Side-chain preferences of a nanobody against a YbgC/FadM thioesterase

The site on this bacterial YbgC/FadM family acyl-CoA thioesterase poses a problem of mixed chemistry. Its strands, loops and a short stretch of helix set nonpolar side chains among charged and polar groups, so a binder must cover the former without leaving the latter short of water or hydrogen-bond partners. All structures and outcomes described here are computed, from predicted complexes assessed at their interface, and none is measured.

Target sequence: MNDSNRQTHLFSAQVYYEDTDHSGVVYHANYLKFFERAREDIIGISKLSDMWHEQGIGFAVYKVSLGFHDGAVFGDLLDIKTTWEKQGDYRVVFFQEAWRPDATKPAVTCTLELVCLGPNKKLIPIPDLDFLI

Starting nanobody: QVQLQESGGGLVQAGGSLRLSCTTSGFTFPNSGVSWFRQAPGEEREFVGAILWGGRLRYYADSVKGRFTISRDNAKNTFYLQMNSLKTEDTAVYYCAAGSRVTTNSKFYDYWGQGTQVTVSS

In silico complex, binder last:
């Protein structure tokens, strides 16, 4: 992946037995958990906790689209590659890929839109956060 | 305190090889990795590559892929950048860096070495 004008976040997720279904591959919904862990690494778990506990502010998933191209298996260490862009004042769009070891294409692709909710679950502008600079 | 120190820079002829070292201390992050950047005169700092997960995961910029290899010696808290098939355009100051996350954007790195000069002559 060559993206000289975009930042790419690099993260890893270990596949365990609990992530797989009877067919021996990762159950499709569990990729959302892997992608979420990568986004939490980008934003910062402590930052997310502080936003919630101090200000009543949190992110919510508005929309997600997934493409499934291969099945990861128990024991795979997945490479999670993430890029993102702020779209207007109210959206951050994340583009995420899960790669199996030595693969030539991503096993799963994801486009996800995050919004920010304030107290009383009202939509608010995306706060100024260091990863959005 | 996290500290990083590069060594191994120097003058080398085109087509030659050089190995840089990045000695680390004070790392407090589990699964800590190191990223390598370089900066040629008059240019912006450019991502070269990264290693994380104790050496299991390696990424390289397209300009160096297949020629450069990043490795780690866990016992010595040292990361290496092996540079083969060097070209004159590889001439730059090379930096190792660490931060709370691994990205290709240098602004997300809190800790930097002093840099080591690599000069590739024709």
């Amino acid at each position: 992946m060559n993206d000289s004008n975009r930042q790419t976040h690099l993260f890893s997720a270990q596949v365990y037995y609990e992530d797989t279904d009877h067919s021996g591959v990762v159950y499709h919904a569990n990729y959302l958990k892997f992608f979420e862990r990568a986004r939490e690494d980008i934003i910062g778990i402590s930052k997310l906790s502080d936003m919630w506990h101090e200000q009543g502010i949190g992110f919510a998933v508005y929309k997600v689209s997934l493409g499934f191209h291969d099945g990861a298996v128990f024991g795979d260490l997945l490479d999670i590659k993430t890029t993102w862009e702020k779209q207007g004042d109210y959206r951050v769009v994340f583009f995420q890929e899960a790669w199996r070891p030595d693969a030539t294409k991503p096993a799963v692709t994801c486009t996800l839109e995050l919004v920010c909710l304030g107290p009383n679950k009202k939509l608010i502008p995306i706060p100024d956060l260091d990863f959005l600079i | 305190q996290v500290q990083l120190q590069e060594s191994g820079g120097g003058l080398v002829q085109a087509g030659g090889s050089l190995r840089l070292s990045c000695t680390t201390s004070g790392f407090t992050f589990p699964n800590s990795g190191v990223s390598w950047f370089r900066q040629a005169p008059g240019e912006e700092r450019e991502f070269v590559g990264a290693i994380l997960w104790g050496g299991r995961l390696r990424y390289y910029a397209d300009s160096v892929k297949g020629r450069f290899t990043i490795s780690r010696d866990n016992a010595k808290n040292t990361f290496y950048l092996q540079m083969n098939s060097l070209k004159t355009e590889d001439t730059a100051v090379y930096y190792c860096a660490a931060g709370s996350r691994v990205t290709t954007n240098s602004k997300f790195y809190d800790y930097w070495g002093q840099g080591t000069q690599v000069t590739v002559s024709s």

Numbering runs sequentially along each chain and follows no antibody scheme. Each candidate makes one mutation in the best nanobody so far, the incumbent, and is compared with it.

L57→N, in CDR2, is predicted to be tolerated, with no real change in rank. The leucine rests against target D79, whereas asparagine hydrogen-bonds to both D79 and S12 on the target's strands. The polar contacts appear to repay the lost packing and no more, so the starting design remains the incumbent.

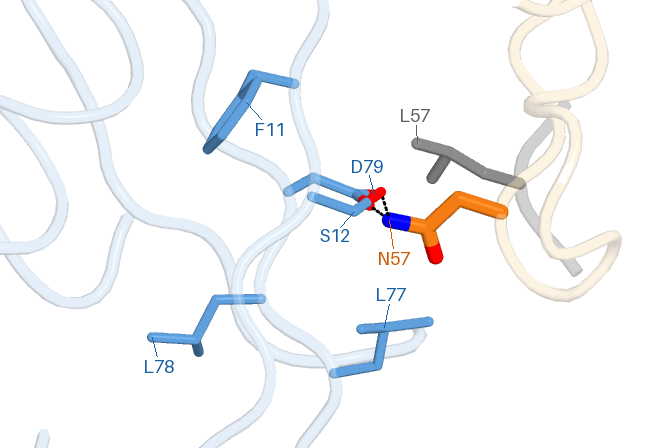
L57→N near target S12, L77 and D79, with the old side chain in gray, the new one in orange and target residues in blue. The close-ups each come from a single predicted structure, whose polar contacts are dashed; the discussion ignores those that don't recur across predictions.

L57→H also ranks level with the incumbent and is not kept. Histidine retains the contact with target D79, reaches target L77 and S12, and hydrogen-bonds to the serine. Touching more of this surface evidently need not improve the design.

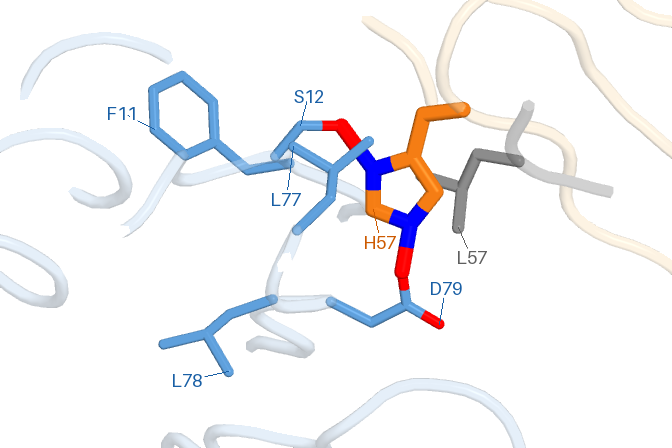
L57→H beside target S12, L77 and D79.

The CDR3 mutation T103→S ranks far worse. Threonine lies against target H9, but with serine the nanobody cannot be placed reliably on the target. Serine keeps the hydroxyl and lacks only a methyl group, which suggests that the methyl supports packing or loop shape.

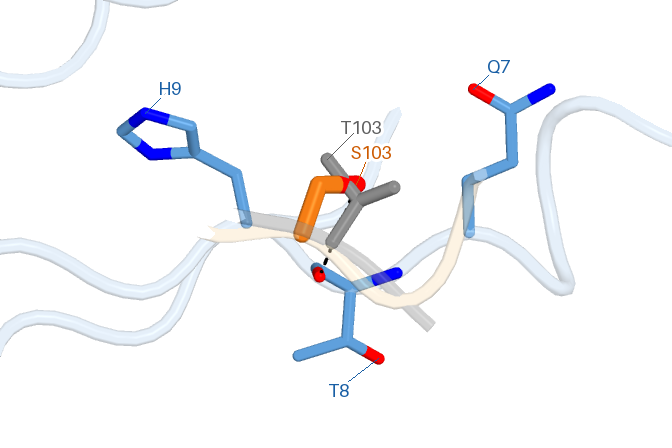
T103→S with target Q7, T8 and H9.

With R56→K in CDR2, the candidate scores neither above nor below the incumbent. Arginine only grazes target Q14 and L77, while lysine settles more fully against that leucine. Both side chains are long and positive, which may explain their equivalence, and arginine stays.

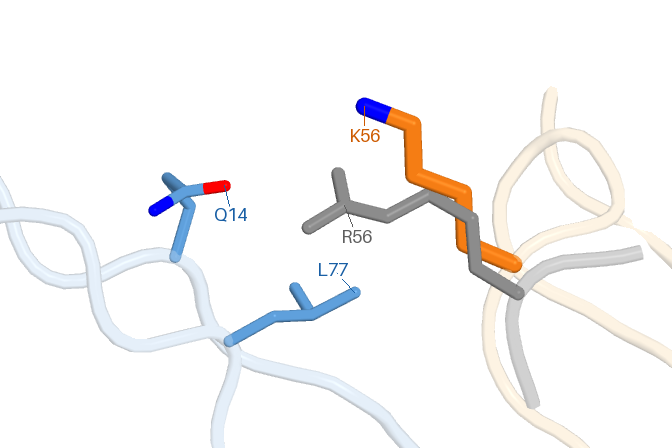
R56→K near target Q14 and L77.

F108→W, in CDR3, is predicted to be tolerated, without gain. Phenylalanine contacts target Q7, D130 and F131. Tryptophan keeps the contact with F131, trades packing for a hydrogen bond at Q7 and leaves D130. These changes seem to cancel, and the incumbent stands.

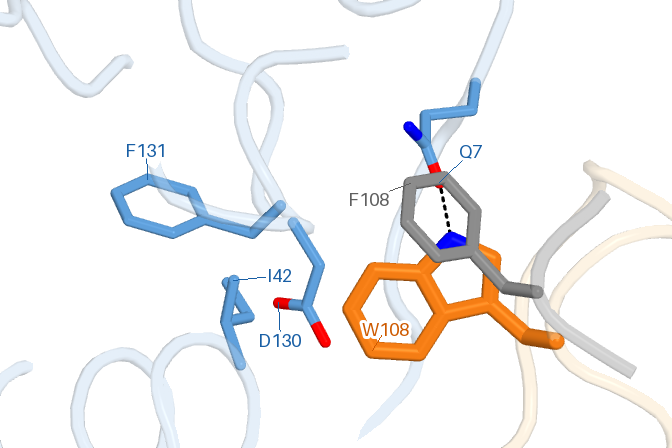
F108→W among target Q7, I42, D130 and F131.

F108→L is predicted to bind better and becomes the incumbent. Leucine gives up the contact with target Q7 but still lies against target D130 and F131. An aromatic ring thus appears unnecessary, and a smaller aliphatic group may fit this target loop more comfortably.

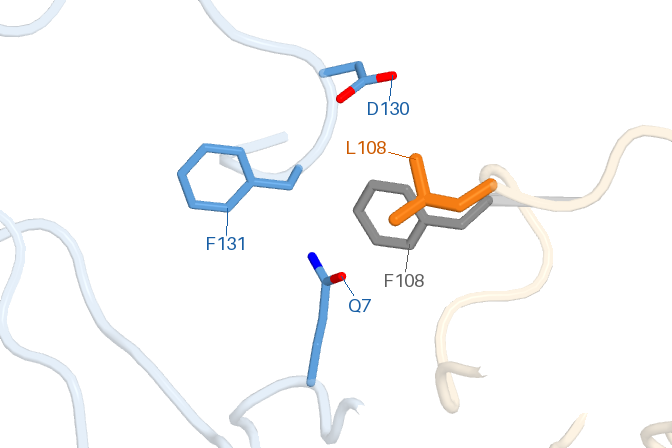
F108→L with target Q7, D130 and F131.

G54→I, in CDR2, leaves the rank essentially unchanged. Glycine has no consistent contact with the target, and isoleucine reaches target S12. A nonpolar group probably gains little from meeting a small polar residue, and the mutation is not carried forward.

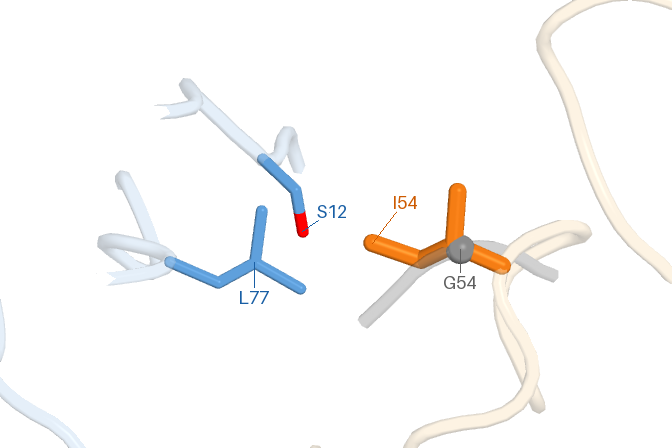
G54→I near target S12 and L77.

The candidate bearing A50→L in CDR2 scores below the incumbent. Alanine only brushes target L10. Leucine presses against it, but binder V102 loses its own packing there, so the larger side chain may simply displace a useful CDR3 contact.

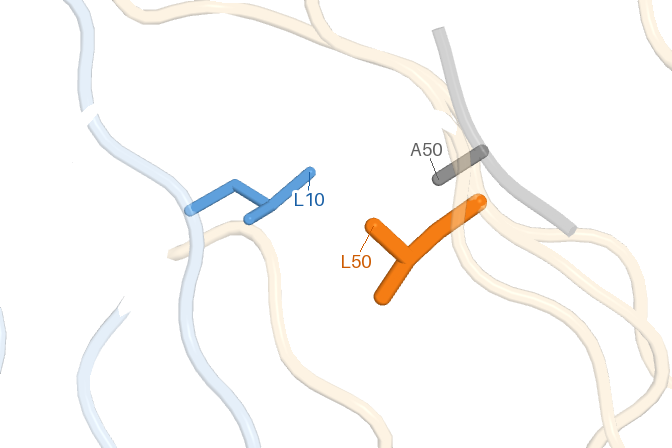
A50→L beside target L10.

L52→F, also in CDR2, is predicted to be damaging. Leucine spans target L10, F11 and S12, whereas phenylalanine misses S12. Binder L57 and Y59 gain contacts, but packing is lost between binder Y59, R101 and T103 and target T8, D41 and H9, respectively. The ring seems to shift the interface at the expense of CDR3.

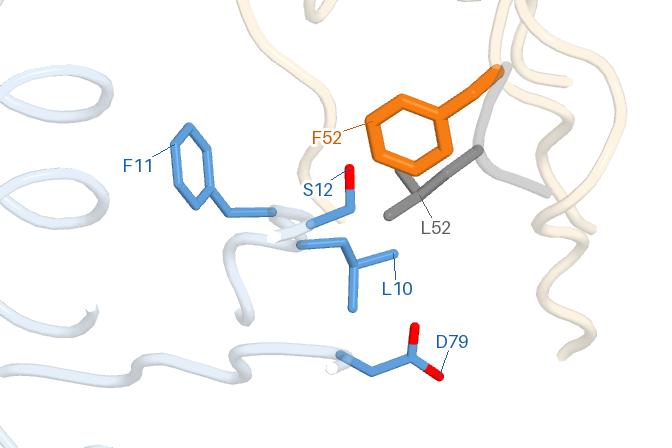
L52→F with target L10, F11, S12 and D79.

L57→Y ranks worse than the incumbent. Leucine at this stage touches target L10 and D79, and tyrosine touches the same residues, so the contacts do not explain the loss.

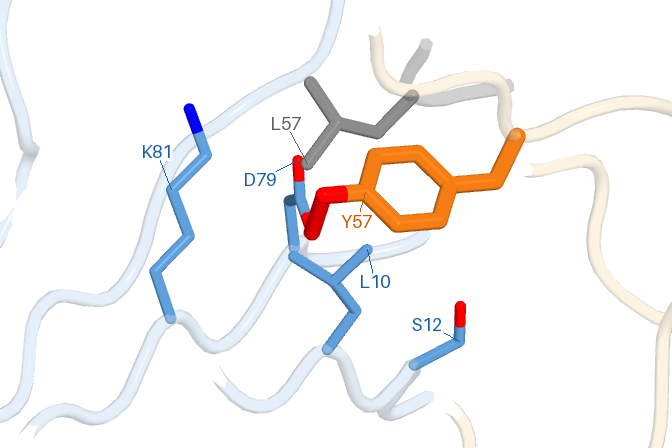
L57→Y near target L10, D79 and K81.

N105→I, in CDR3, is predicted to be advantageous and joins L108 in the incumbent. Asparagine contacts only target Q7, to which it hydrogen-bonds. Isoleucine forfeits that bond, stays against Q7 and extends to target W84 and F131. Covering these aromatic side chains with hydrocarbon is plausibly worth more than a hydrogen bond that water could also supply.

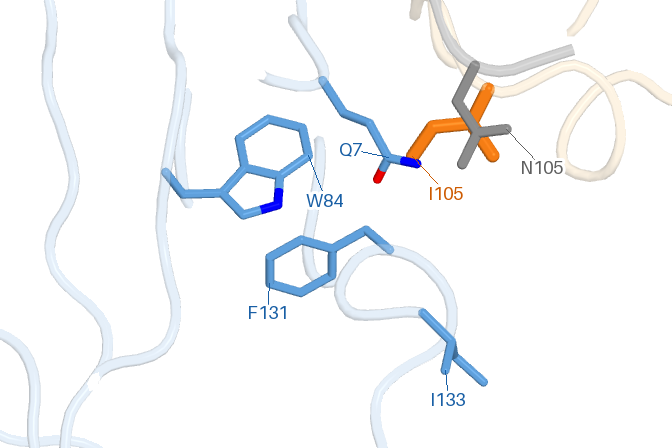
N105→I among target Q7, W84, F131 and I133.

With R101→I in CDR3, the nanobody is predicted to bind far worse. Arginine lies along D41 and I42 of the target helix, hydrogen-bonds to the I42 backbone and forms a salt bridge with target D130. Isoleucine touches target H9 and D41 but can make neither polar interaction, which is the likely cost. Binder T103 also leaves target H9 and bonds to the target T8 backbone.

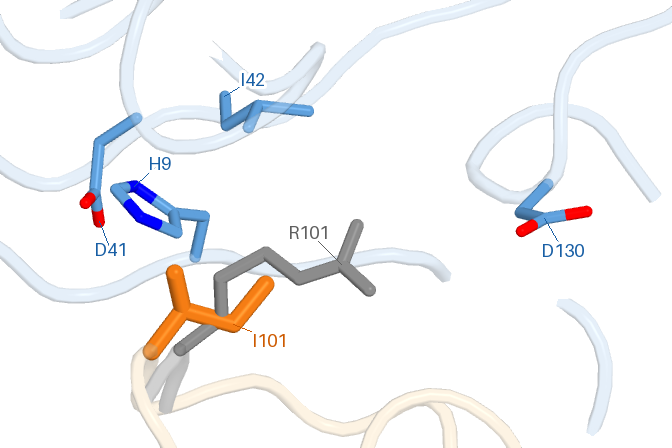
R101→I with target H9, D41, I42 and D130.

Y59→Q, in CDR2, scores above the incumbent and is carried forward with I105 and L108. Tyrosine hydrogen-bonds to target T8 and contacts target T8, L10 and K81. Glutamine stays against T8 and hydrogen-bonds to K81 instead, while binder T104 gains a bond to target Q7. A flexible amide may suit the lysine's charged tip better than a ring does.

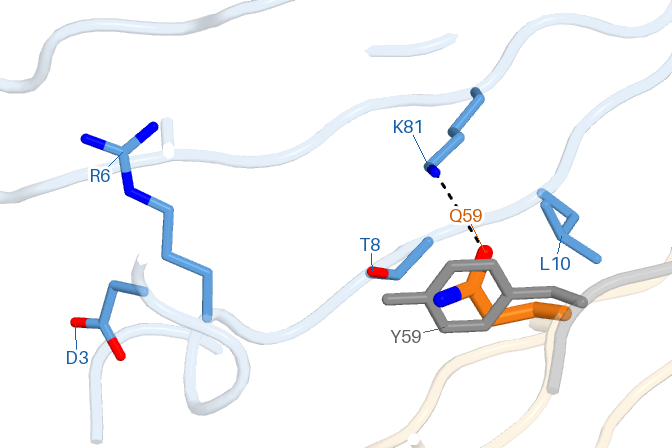
Y59→Q near target T8, L10 and K81.

The CDR1 mutation N31→W is predicted to be severely damaging. Asparagine sits against target F11 and hydrogen-bonds to the target S12 backbone, while tryptophan finds no stable contact, perhaps because it is too large for the space. A new bond from binder T103 to the target T8 backbone does not compensate.

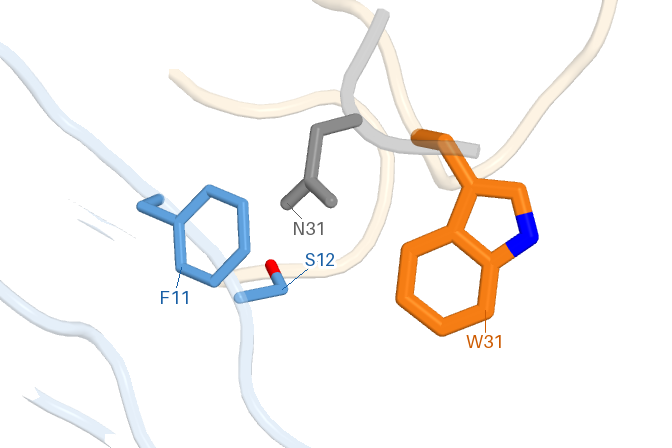
N31→W beside target F11 and S12.

L57→K is predicted to bind worse. Leucine now contacts target D79, K81 and W99, and its backbone bonds to D79. Lysine preserves all of this except the contact with K81. Repulsion between the lysines is a possible cause, although charge cannot account for the earlier result with tyrosine.

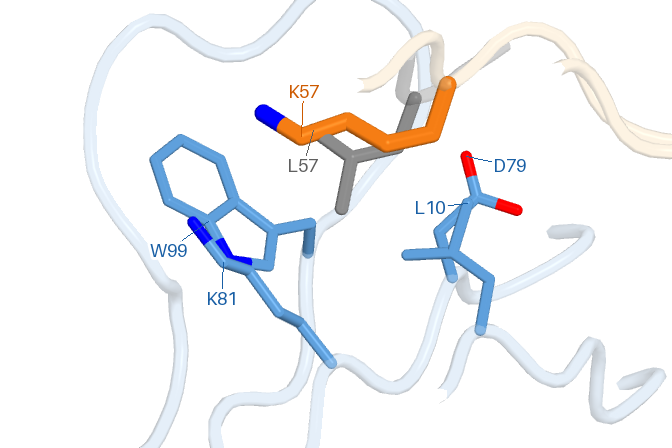
L57→K with target D79, K81 and W99.

I105→T scores far below the incumbent. Isoleucine here reaches target Q7, W84, F131 and I133, of which threonine retains only Q7. Hydrogen bonds also vanish between binder N31 and target S12, and between the binder backbone at R56 and L57 and target D79. Like asparagine, threonine leaves the hydrophobic patch uncovered, which suggests that a nonpolar residue here steadies the wider interface.

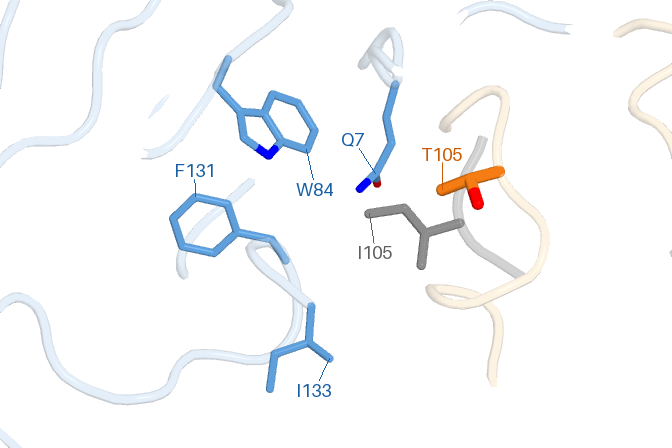
I105→T among target Q7, W84, F131 and I133.

T103→S, made this time in the current incumbent, ranks worse. Serine still touches target H9, as threonine does, but binder L108 loses contact with target F131. Together with the earlier serine candidate, this hints that the branched side chain helps hold CDR3 in shape.

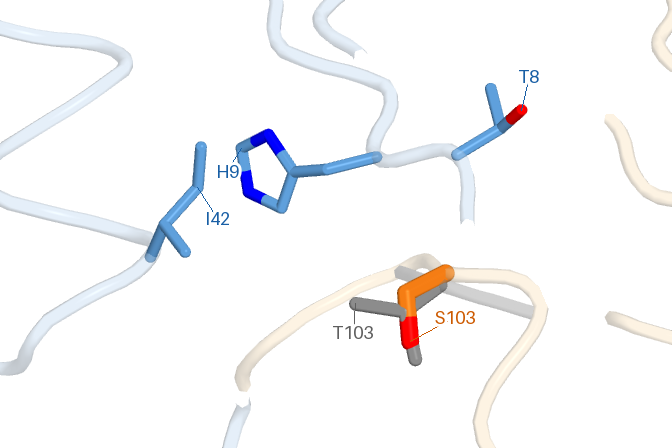
T103→S near target T8, H9 and I42.

K107→M, in CDR3, ranks far worse. Lysine makes only glancing contact with target D130 and I133, yet the methionine candidate has no dependable placement on the target. A positive charge near that aspartate may matter, but such slight contacts do not explain so large a loss.

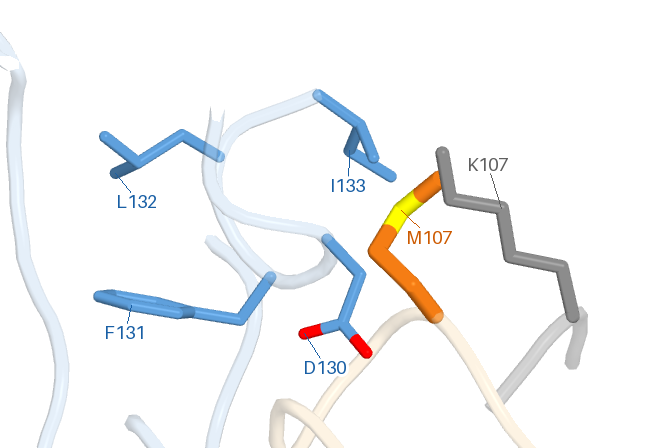
K107→M, laid onto the earlier design's pose, with target D130, F131 and I133.

The best design overall combines Y59→Q, N105→I and F108→L. It ranks far better than the starting nanobody, and its interface is predicted with confidence.

Final nanobody: QVQLQESGGGLVQAGGSLRLSCTTSGFTFPNSGVSWFRQAPGEEREFVGAILWGGRLRQYADSVKGRFTISRDNAKNTFYLQMNSLKTEDTAVYYCAAGSRVTTISKLYDYWGQGTQVTVSS

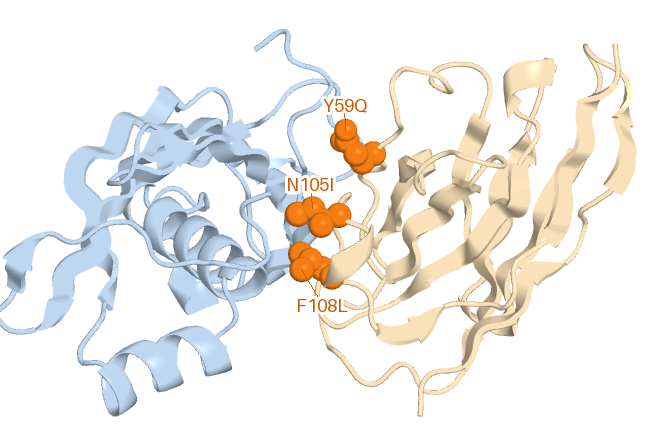
The whole final complex, with the target in pale blue, the binder in pale orange and side chains that differ from the start as orange spheres.

The predictions favor a binder whose CDR3 carries much of the interface, with V102 and T104 pairing backbone to backbone with target L10 and T8. Around that pairing, they favor arginine at 101 to link the target helix with target D130, and threonine at 103 against target H9. Aliphatic side chains suit the neighbouring surface, with isoleucine at 105 on target W84, F131 and I133, and leucine at 108 beside target F131. Outside CDR3, the preferred residues are asparagine at 31 for the target S12 backbone, leucine at 52 across target L10 to S12, and glutamine at 59 for target K81.

Binder positions 54 and 56 accept the mutations tried without gain, and 57 accepts asparagine or histidine but not tyrosine or lysine. The predictions argue against added bulk at 31, 50 and 52, serine at 103, a small polar residue at 105, and a nonpolar replacement for the positive side chain at 101 or 107.